Target, a WXG100 family type VII secretion target from a Chloroflexota bacterium: MPEEFSVDPESLLRASARFSLESVELDAALARLRESLSALGDVCGDDEQGHTFGAAYKPNVAKLDKAMANLVEGLGGIGDAFDVMATNYLGGDSASQVRSR

Starting nanobody binder, numbered sequentially along the chain: QVQLVESGGGLVQPGGSLRLSCAASGFTSSGRQMSWVRQAPGEGFEWVSSIMKSEPTVDGDSAKGRFTTSRDDAKNTLYLQMSNLQPEDTGVYYCATSSSPSDDDKPTSWGQGTQVTVSS

Backbone model:
């Protein structure tokens, strides 16, 4: 038979595990970062210079936090996509939607 | 609330065996990819093994030939059977699952871990 399988299913499984682990590791790192920032408390102080710095600093930290959270979820989604692809190859691969038997 | 709770760790002699458990609550572990990872003191996470949504398992290099990952859907529990343990296997073992964007109510989760110590 010509090679009808373009991807080794075990390679998909390993890729899935790798991306899912990257997502978990990034989530753990983000949790540690959030804890470290919280432990510092309000580093801006309550004088006029502290308030000015905080007004610039805090929105940028919030943007970074949201971007990192989106990346965590994106990596997990890639891991899930590879899992689904491996399942399709193992469960009854066909060259198209013809569903050969 | 989503929780993963690891157990079964302990002190074991080199060459010994342990069976770790990861009890899941707040979500159904069947149909999800789940993983075992470990961390030695002062080190990053090392992938040990994973079980896929459709039940195939895939092992990291450190686990190949010595560890077996399984899942009991009735108990909503993931297992890691470890054999021929060596001092290099010492560390905290965690189970973990990542969320999919299409699964809004099941965020990325990992447990607090269970300590495995291999020492004479």
């Amino acid at each position: 038979m010509p090679e009808e399988f373009s991807v080794d299913p075990e390679s998909l499984l390993r890729a899935s595990a790798r991306f899912s682990l990257e997502s978990v590791e990034l989530d753990a790192a983000l949790a540690r970062l959030r804890e470290s920032l919280s432990a510092l408390g309000d580093v801006c102080g309550d004088d006029e210079q502290g308030h000015t710095f905080g007004a610039a600093y805090k929105p940028n930290v919030a943007k970074l936090d949201k971007a990192m959270a989106n990346l965590v979820e994106g990596l997990g989604g890639i891991g899930d996509a590879f899992d689904v692809m491996a399942t399709n190859y193992l469960g009854g691969d066909s060259a198209s939607q013809v569903r050969s038997r | 609330q989503v929780q993963l709770v690891e157990s079964g760790g302990g002190l074991v002699q080199p060459g010994g065996s342990l069976r770790l458990s990861c009890a899941a609550s707040g979500f159904t572990s069947s149909g999800r990819q789940m993983s075992w990872v470990r961390q030695a003191p002062g080190e990053g996470f090392e992938w040990v093994s994973s079980i896929m949504k459709s039940e195939p398992t895939v092992d990291g290099d450190s686990a190949k030939g010595r560890f077996t990952t399984s899942r009991d859907d009735a108990k909503n529990t993931l297992y890691l059977q470890m054999s021929n343990l060596q001092p290099e296997d010492t560390g905290v073992y965690y189970c973990a699952t990542s969320s999919s964007p299409s699964d809004d109510d099941k965020p990325t989760s990992w447990g607090q871990g269970t300590q495995v110590t291999v020492s004479s």

All structures and binding outcomes described here were predicted computationally, not measured.

## Mutant 1

Q33→L/T108→K was predicted to weaken binding greatly relative to the starting design. In the binder's CDR1, Q33 had hydrogen-bonded to target S16, S20 and D83, while T108 in CDR3 had rested against target V24 and D27. The mutant could not be placed reliably. Leucine cannot form those side-chain hydrogen bonds, and lysine is much longer than threonine, so either mutation may have been responsible.

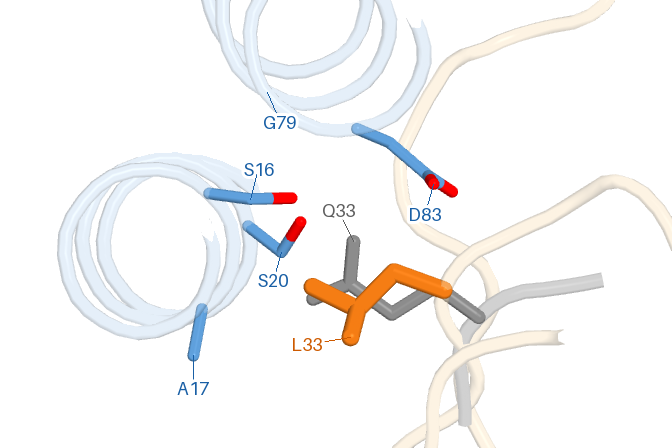
Q33→L near target S16, S20 and D83, with the old side chain gray, the new one orange and target residues blue. Throughout, dashed lines are the polar contacts of just the one model drawn; the text goes by what most predictions agree on, which may be fewer bonds.

## Mutant 2

Carrying Q33→S/S50→L, the nanobody was expected to be a far weaker binder than the starting design. No dependable pose emerged. Serine at binder position 33 was polar but perhaps too short to reach glutamine's partners. S50 in CDR2 had only grazed target A17, and there may have been no room for leucine.

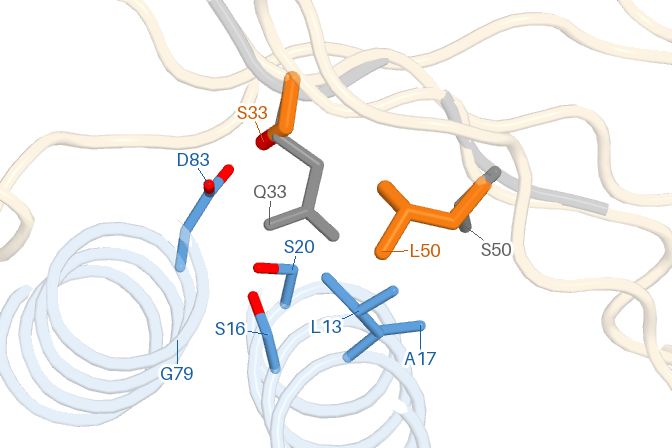
Q33→S/S50→L near target S16, A17, S20 and D83, with the mutant laid onto the earlier pose.

## Mutant 3

With M52→R/P56→L, the binder ended up binding much worse in the prediction. Both original CDR2 residues had lain against target L13, and M52 also met target D83. The mutant's placement was uncertain. Although arginine can pair with aspartate, its charge plausibly suited the nonpolar L13 surface poorly; the effect of the new leucine could not be separated.

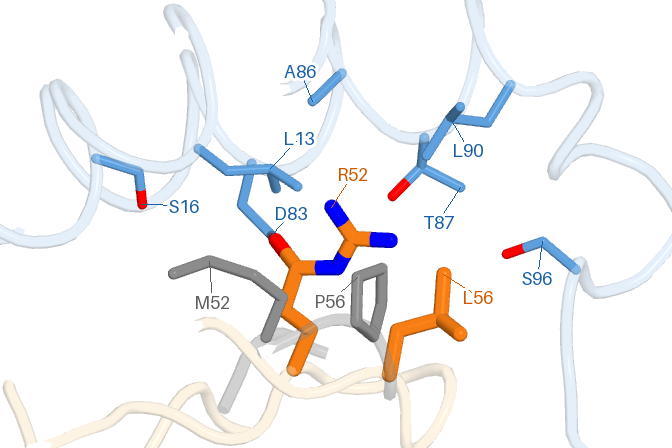
M52→R/P56→L near target L13, D83 and T87.

## Mutant 4

Computationally, the binder carrying M52→F/S54→A compared favorably with the starting design. F52 kept methionine's contacts with target L13 and D83 and added A17, suggesting that the ring covered this largely nonpolar patch more fully. A54 lost serine's hydrogen bond to target T87 but still touched it. Elsewhere, binder T108 gained a hydrogen bond to target S23 and contact with V72, while binder W47 lost contact with target R14. Both mutations were carried forward, their contributions unresolved.

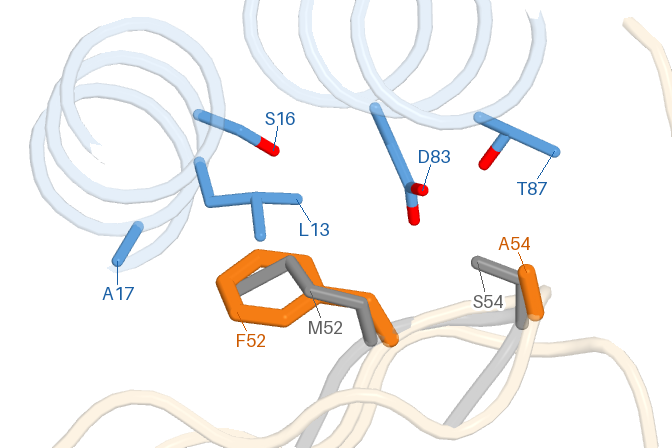
M52→F/S54→A near target L13, A17, D83 and T87.

## Mutant 5

F52→W/S98→A was predicted to bind far more weakly than the best design so far. No convincing complex formed. Tryptophan may have been too large for the space that binder F52 occupied among target L13, A17 and D83. Alanine also removed the hydroxyl through which S98 in CDR3 had bonded to target S20, at a cost this mutant could not isolate.

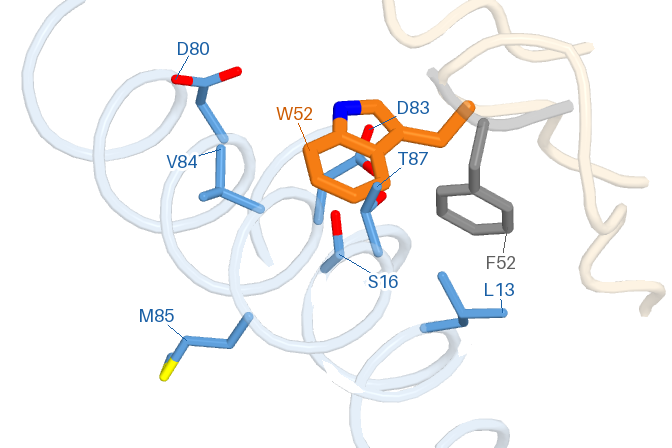
F52→W near target L13, S16 and D83, with the mutant laid onto the earlier pose.

## Mutant 6

Carrying S100→R/S102→W, the nanobody was modelled as a weaker binder than the best design so far. Both CDR3 serines had hydrogen-bonded to target D80. R100 formed a salt bridge with that aspartate instead, and W102 lay against target G77. These reasonable-looking contacts did not explain the decline, although two bulky residues may have been hard to accommodate in this loop.

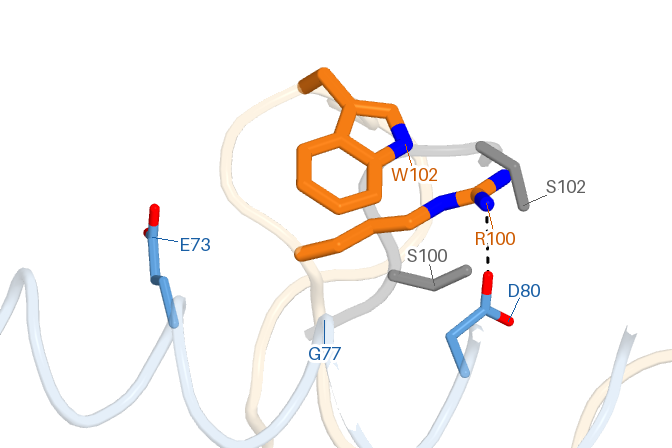
S100→R/S102→W near target E73, G77 and D80.

## Mutant 7

As for S98→G/P101→S, predicted binding ended up worse. Binder G98 no longer held any consistent contact, having lost both the hydrogen bond and the packing with target S20. S101 gave up proline's contact with target G77 and merely brushed D80. Binder A96 also lost target V24, and binder S100 lost D80, suggesting that a more flexible CDR3 had loosened from the surface.

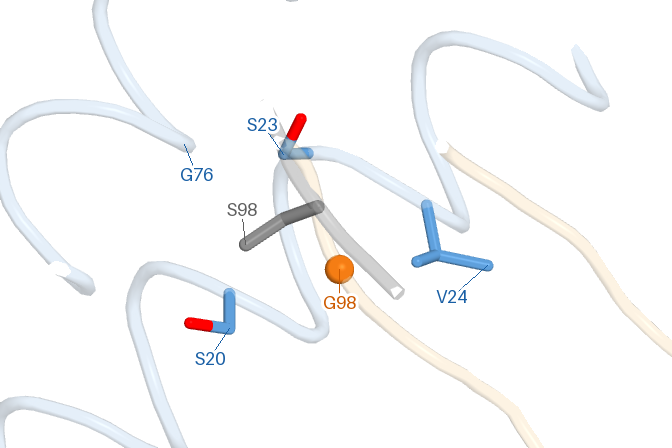
S98→G near target S20, S23 and V24.

## Mutant 8

Computationally, the binder carrying F52→Q/S100→R compared very unfavorably with the best design so far. It had no trustworthy pose. Glutamine put a polar amide where the ring had covered target L13 and A17, and arginine replaced a serine bonded to target D80. Because R100 had allowed a defined pose in mutant 6, Q52 was the likelier source of the disruption.

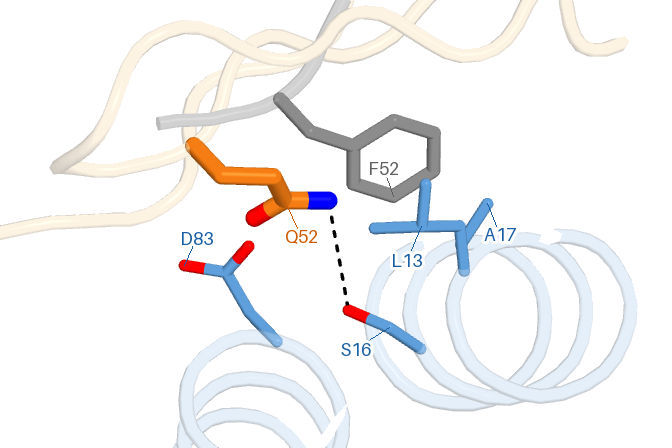
F52→Q near target L13, A17 and D83.

## Mutant 9

K53→Y/P101→N was expected to weaken binding sharply. K53 in CDR2 had formed a salt bridge with target D80, made a backbone hydrogen bond to D83, and lain along D83 and V84. Tyrosine removed the positive charge from this acidic patch, while asparagine replaced the proline resting on target G77. Either could have accounted for the absence of a reliable pose.

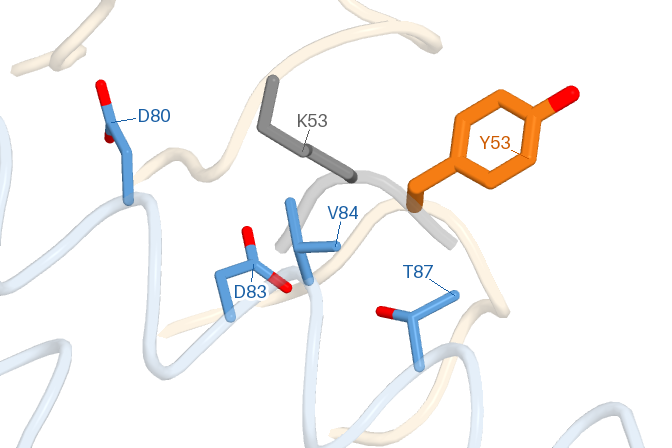
K53→Y near target D80, D83 and V84.

## Mutant 10

Carrying A54→G/T108→V, the nanobody was predicted to be a much weaker binder than the best design so far. Its position on the target was unresolved. Glycine removed the methyl group that touched target T87 and may have loosened CDR2. Valine preserved threonine's shape but lacked the hydroxyl for hydrogen bonding to target S23.

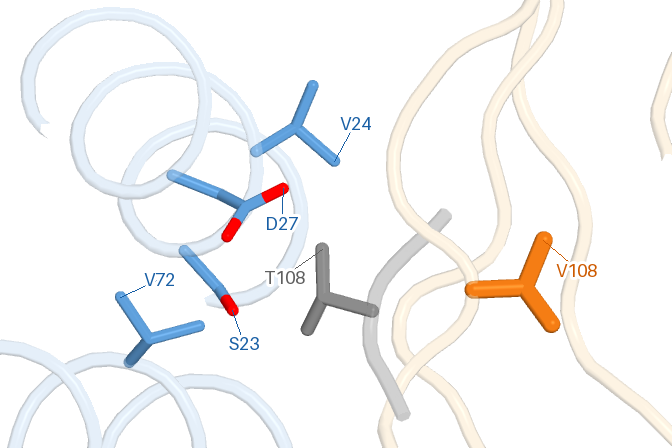
T108→V near target S23, V24, D27 and V72, with the mutant laid onto the earlier pose.

## Mutant 11

With Q33→R/S100→Y, modelled binding ended up far worse. Binder Q33 had hydrogen-bonded to target S16 and S20, and binder S100 to target D80. The mutant yielded no credible pose. Both replacements could still donate hydrogen bonds, but their greater size may have prevented the same close fit.

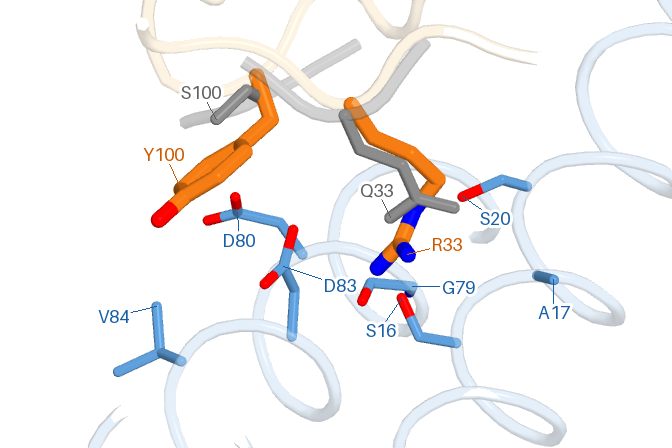
Q33→R/S100→Y near target S16, S20, D80 and D83, with the mutant laid onto the earlier pose.

## Mutant 12

Computationally, the binder carrying F52→Y/T108→S bound much less favorably than the best design so far. Though both mutations were conservative, the complex could not be modelled with confidence. Tyrosine's added hydroxyl may have crowded the site formed by target L13, A17 and D83. Serine kept a hydroxyl for target S23 but lacked threonine's methyl group, possibly reducing packing around target V24 and V72.

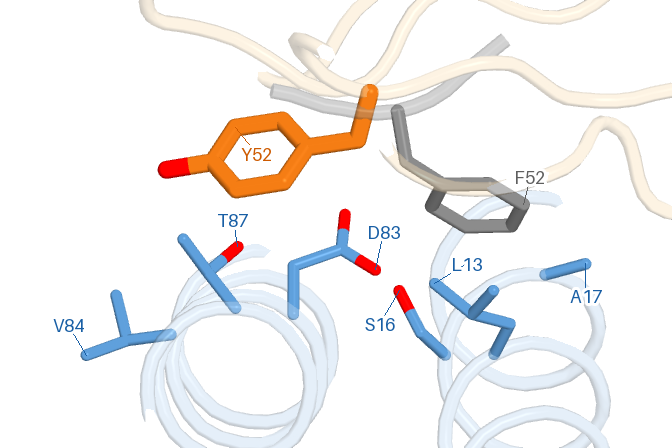
F52→Y near target L13, A17 and D83.

## Mutant 13

K53→R/S98→A was predicted to strengthen binding, and both mutations were carried forward. Binder R53 reproduced lysine's salt bridge to target D80, backbone hydrogen bond to D83 and packing with D83 and V84. A98 stayed against target S20 without the hydrogen bond. No new contact explained the gain. That hydrogen bond appeared dispensable, which pointed to W52 as the likelier problem in mutant 5.

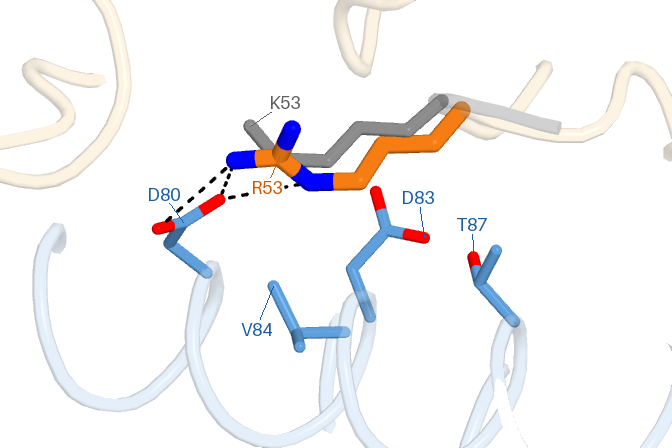
K53→R near target D80, D83 and V84.

## Mutant 14

Carrying Q33→E/T108→V, the nanobody was computed to be a far weaker binder than the best design so far. Binder E33 kept the hydrogen bonds to target S16 and S20 and added a backbone one to D83, but brought a negative charge close to that aspartate. V108 packed against target S23, V24, D27 and V72 while losing the S23 hydrogen bond.

Binder F52 also lost target A17, and binder S100 lost D80. Gains elsewhere, including a salt bridge from binder R53 to target D83, did not compensate. Charge repulsion and the missing hydroxyl were both plausible causes.

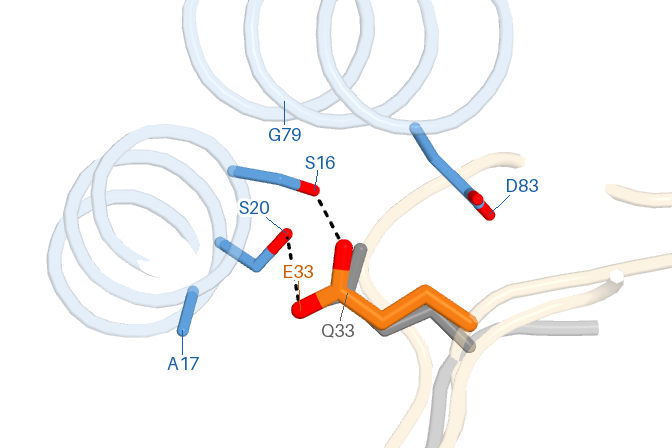
Q33→E near target S16, S20 and D83.

## Mutant 15

As for P56→V/V58→L, the binder ended up binding better in the prediction, and both CDR2 mutations were retained. V56 rested on target L13 as proline had, and L58 met the same target E10, L13 and R14 as valine. With the partners unchanged, the reason was unclear; the new aliphatic pair may have fitted more snugly around L13.

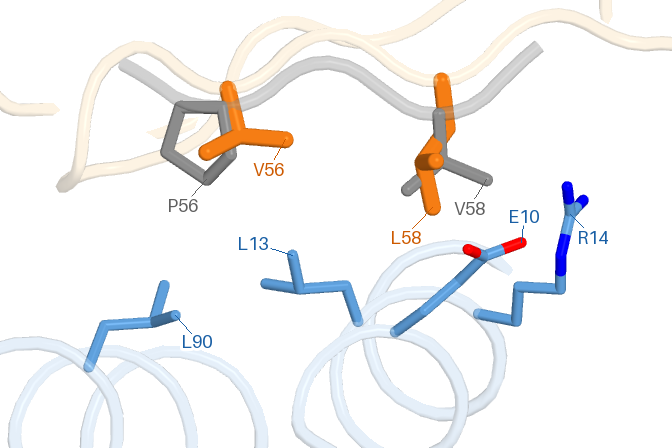
P56→V/V58→L near target E10, L13 and R14.

## Mutant 16

Computationally, the binder carrying Q33→F/T108→V fell far short of the best design so far. No well-defined pose was found. Phenylalanine could not replace glutamine's hydrogen bonds to target S16, S20 and D83, and valine again removed the hydroxyl facing target S23. Every mutant containing V108 had fared poorly, so the ring alone could not be blamed.

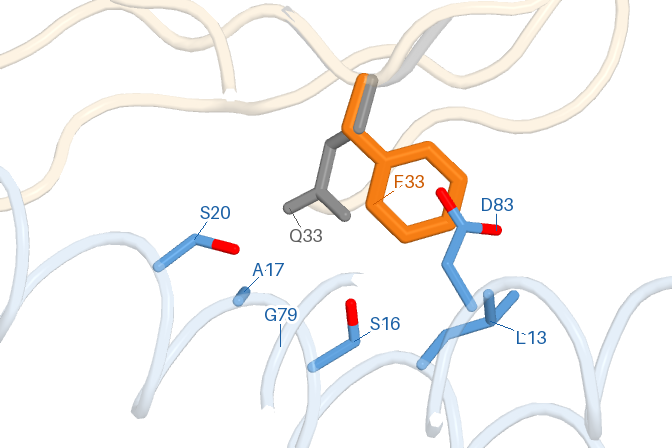
Q33→F near target S16, S20 and D83, with the mutant laid onto the earlier pose.

## Mutant 17

P101→V/S102→Q was predicted to leave binding about the same. Binder V101 kept the contact with target G77 and gained packing and a backbone hydrogen bond with D80. Q102 lost serine's hydrogen bond to D80 and only skimmed it. The gains and losses may have cancelled, and neither mutation was kept.

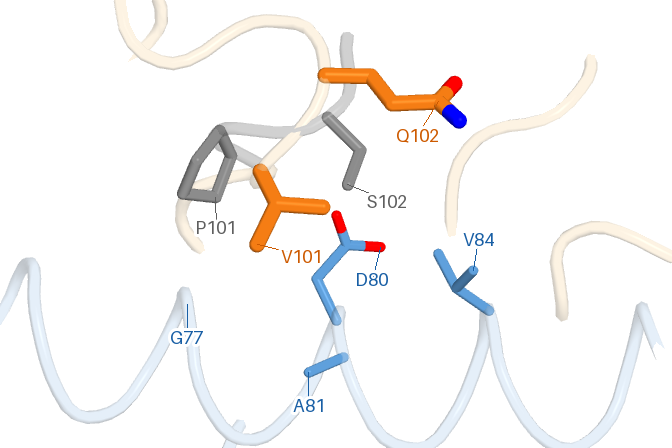
P101→V/S102→Q near target G77 and D80.

## Mutant 18

Carrying R53→K/A96→V, the nanobody was expected to bind much like the best design so far. Binder K53 made the same contacts with target D80, D83 and V84 as arginine, and V96 in CDR3 touched target V24 as alanine had. Either basic residue thus seemed to suit position 53. These mutations were not carried forward.

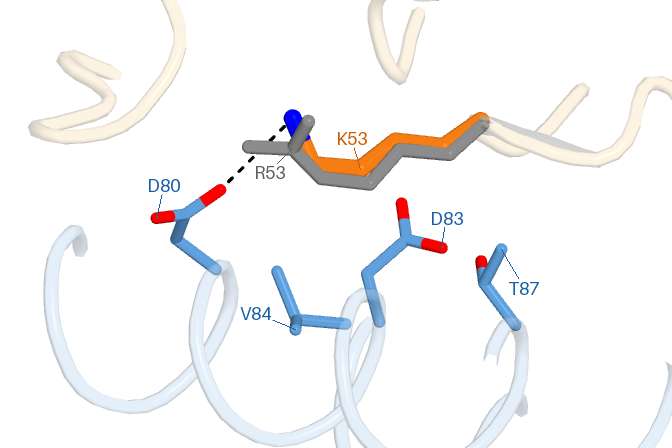
R53→K near target D80, D83 and V84.

## Final design and target preferences

The best design overall was mutant 15, which carried M52→F/K53→R/S54→A/P56→V/V58→L/S98→A. It was predicted to bind far better than the starting design, with moderate confidence in the modelled interface.

Final sequence: QVQLVESGGGLVQPGGSLRLSCAASGFTSSGRQMSWVRQAPGEGFEWVSSIFRAEVTLDGDSAKGRFTTSRDDAKNTLYLQMSNLQPEDTGVYYCATASSPSDDDKPTSWGQGTQVTVSS

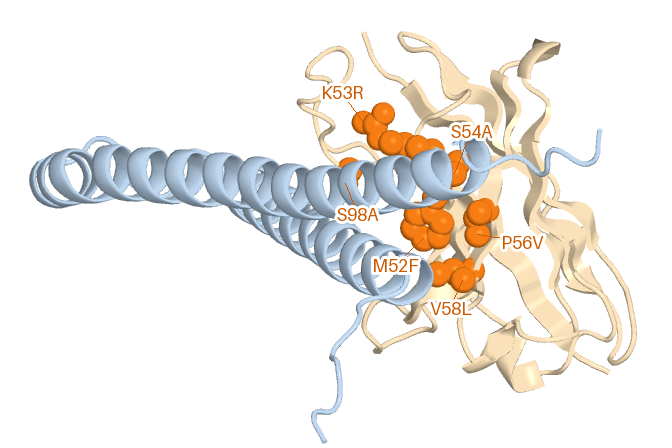
The final complex, with the target pale blue, the binder pale orange and side chains that differ from the start as orange spheres.

Because mutations were made in pairs, preferences at single positions remained inferences. Around target L13 and A17, the predictions favored nonpolar binder residues: phenylalanine at 52, valine at 56 and leucine at 58. At the acidic target pair D80 and D83, they favored arginine or lysine at 53. They also favored keeping binder Q33, a neutral hydrogen-bonding partner for target S16, S20 and D83, and T108, which combined a hydrogen bond to target S23 with packing on V24, D27 and V72.

Small side chains suited binder positions 54, 98 and 100, while 96 and 101 tolerated valine. The framework residues F45, W47 and W110, never mutated, provided aromatic packing along the target helix from A17 to A28. The predictions argued against replacing Q33 or T108, placing a negative charge beside target D83, using polar or larger aromatic residues at 52, introducing glycine at 54 or 98, and putting bulky residues at 100.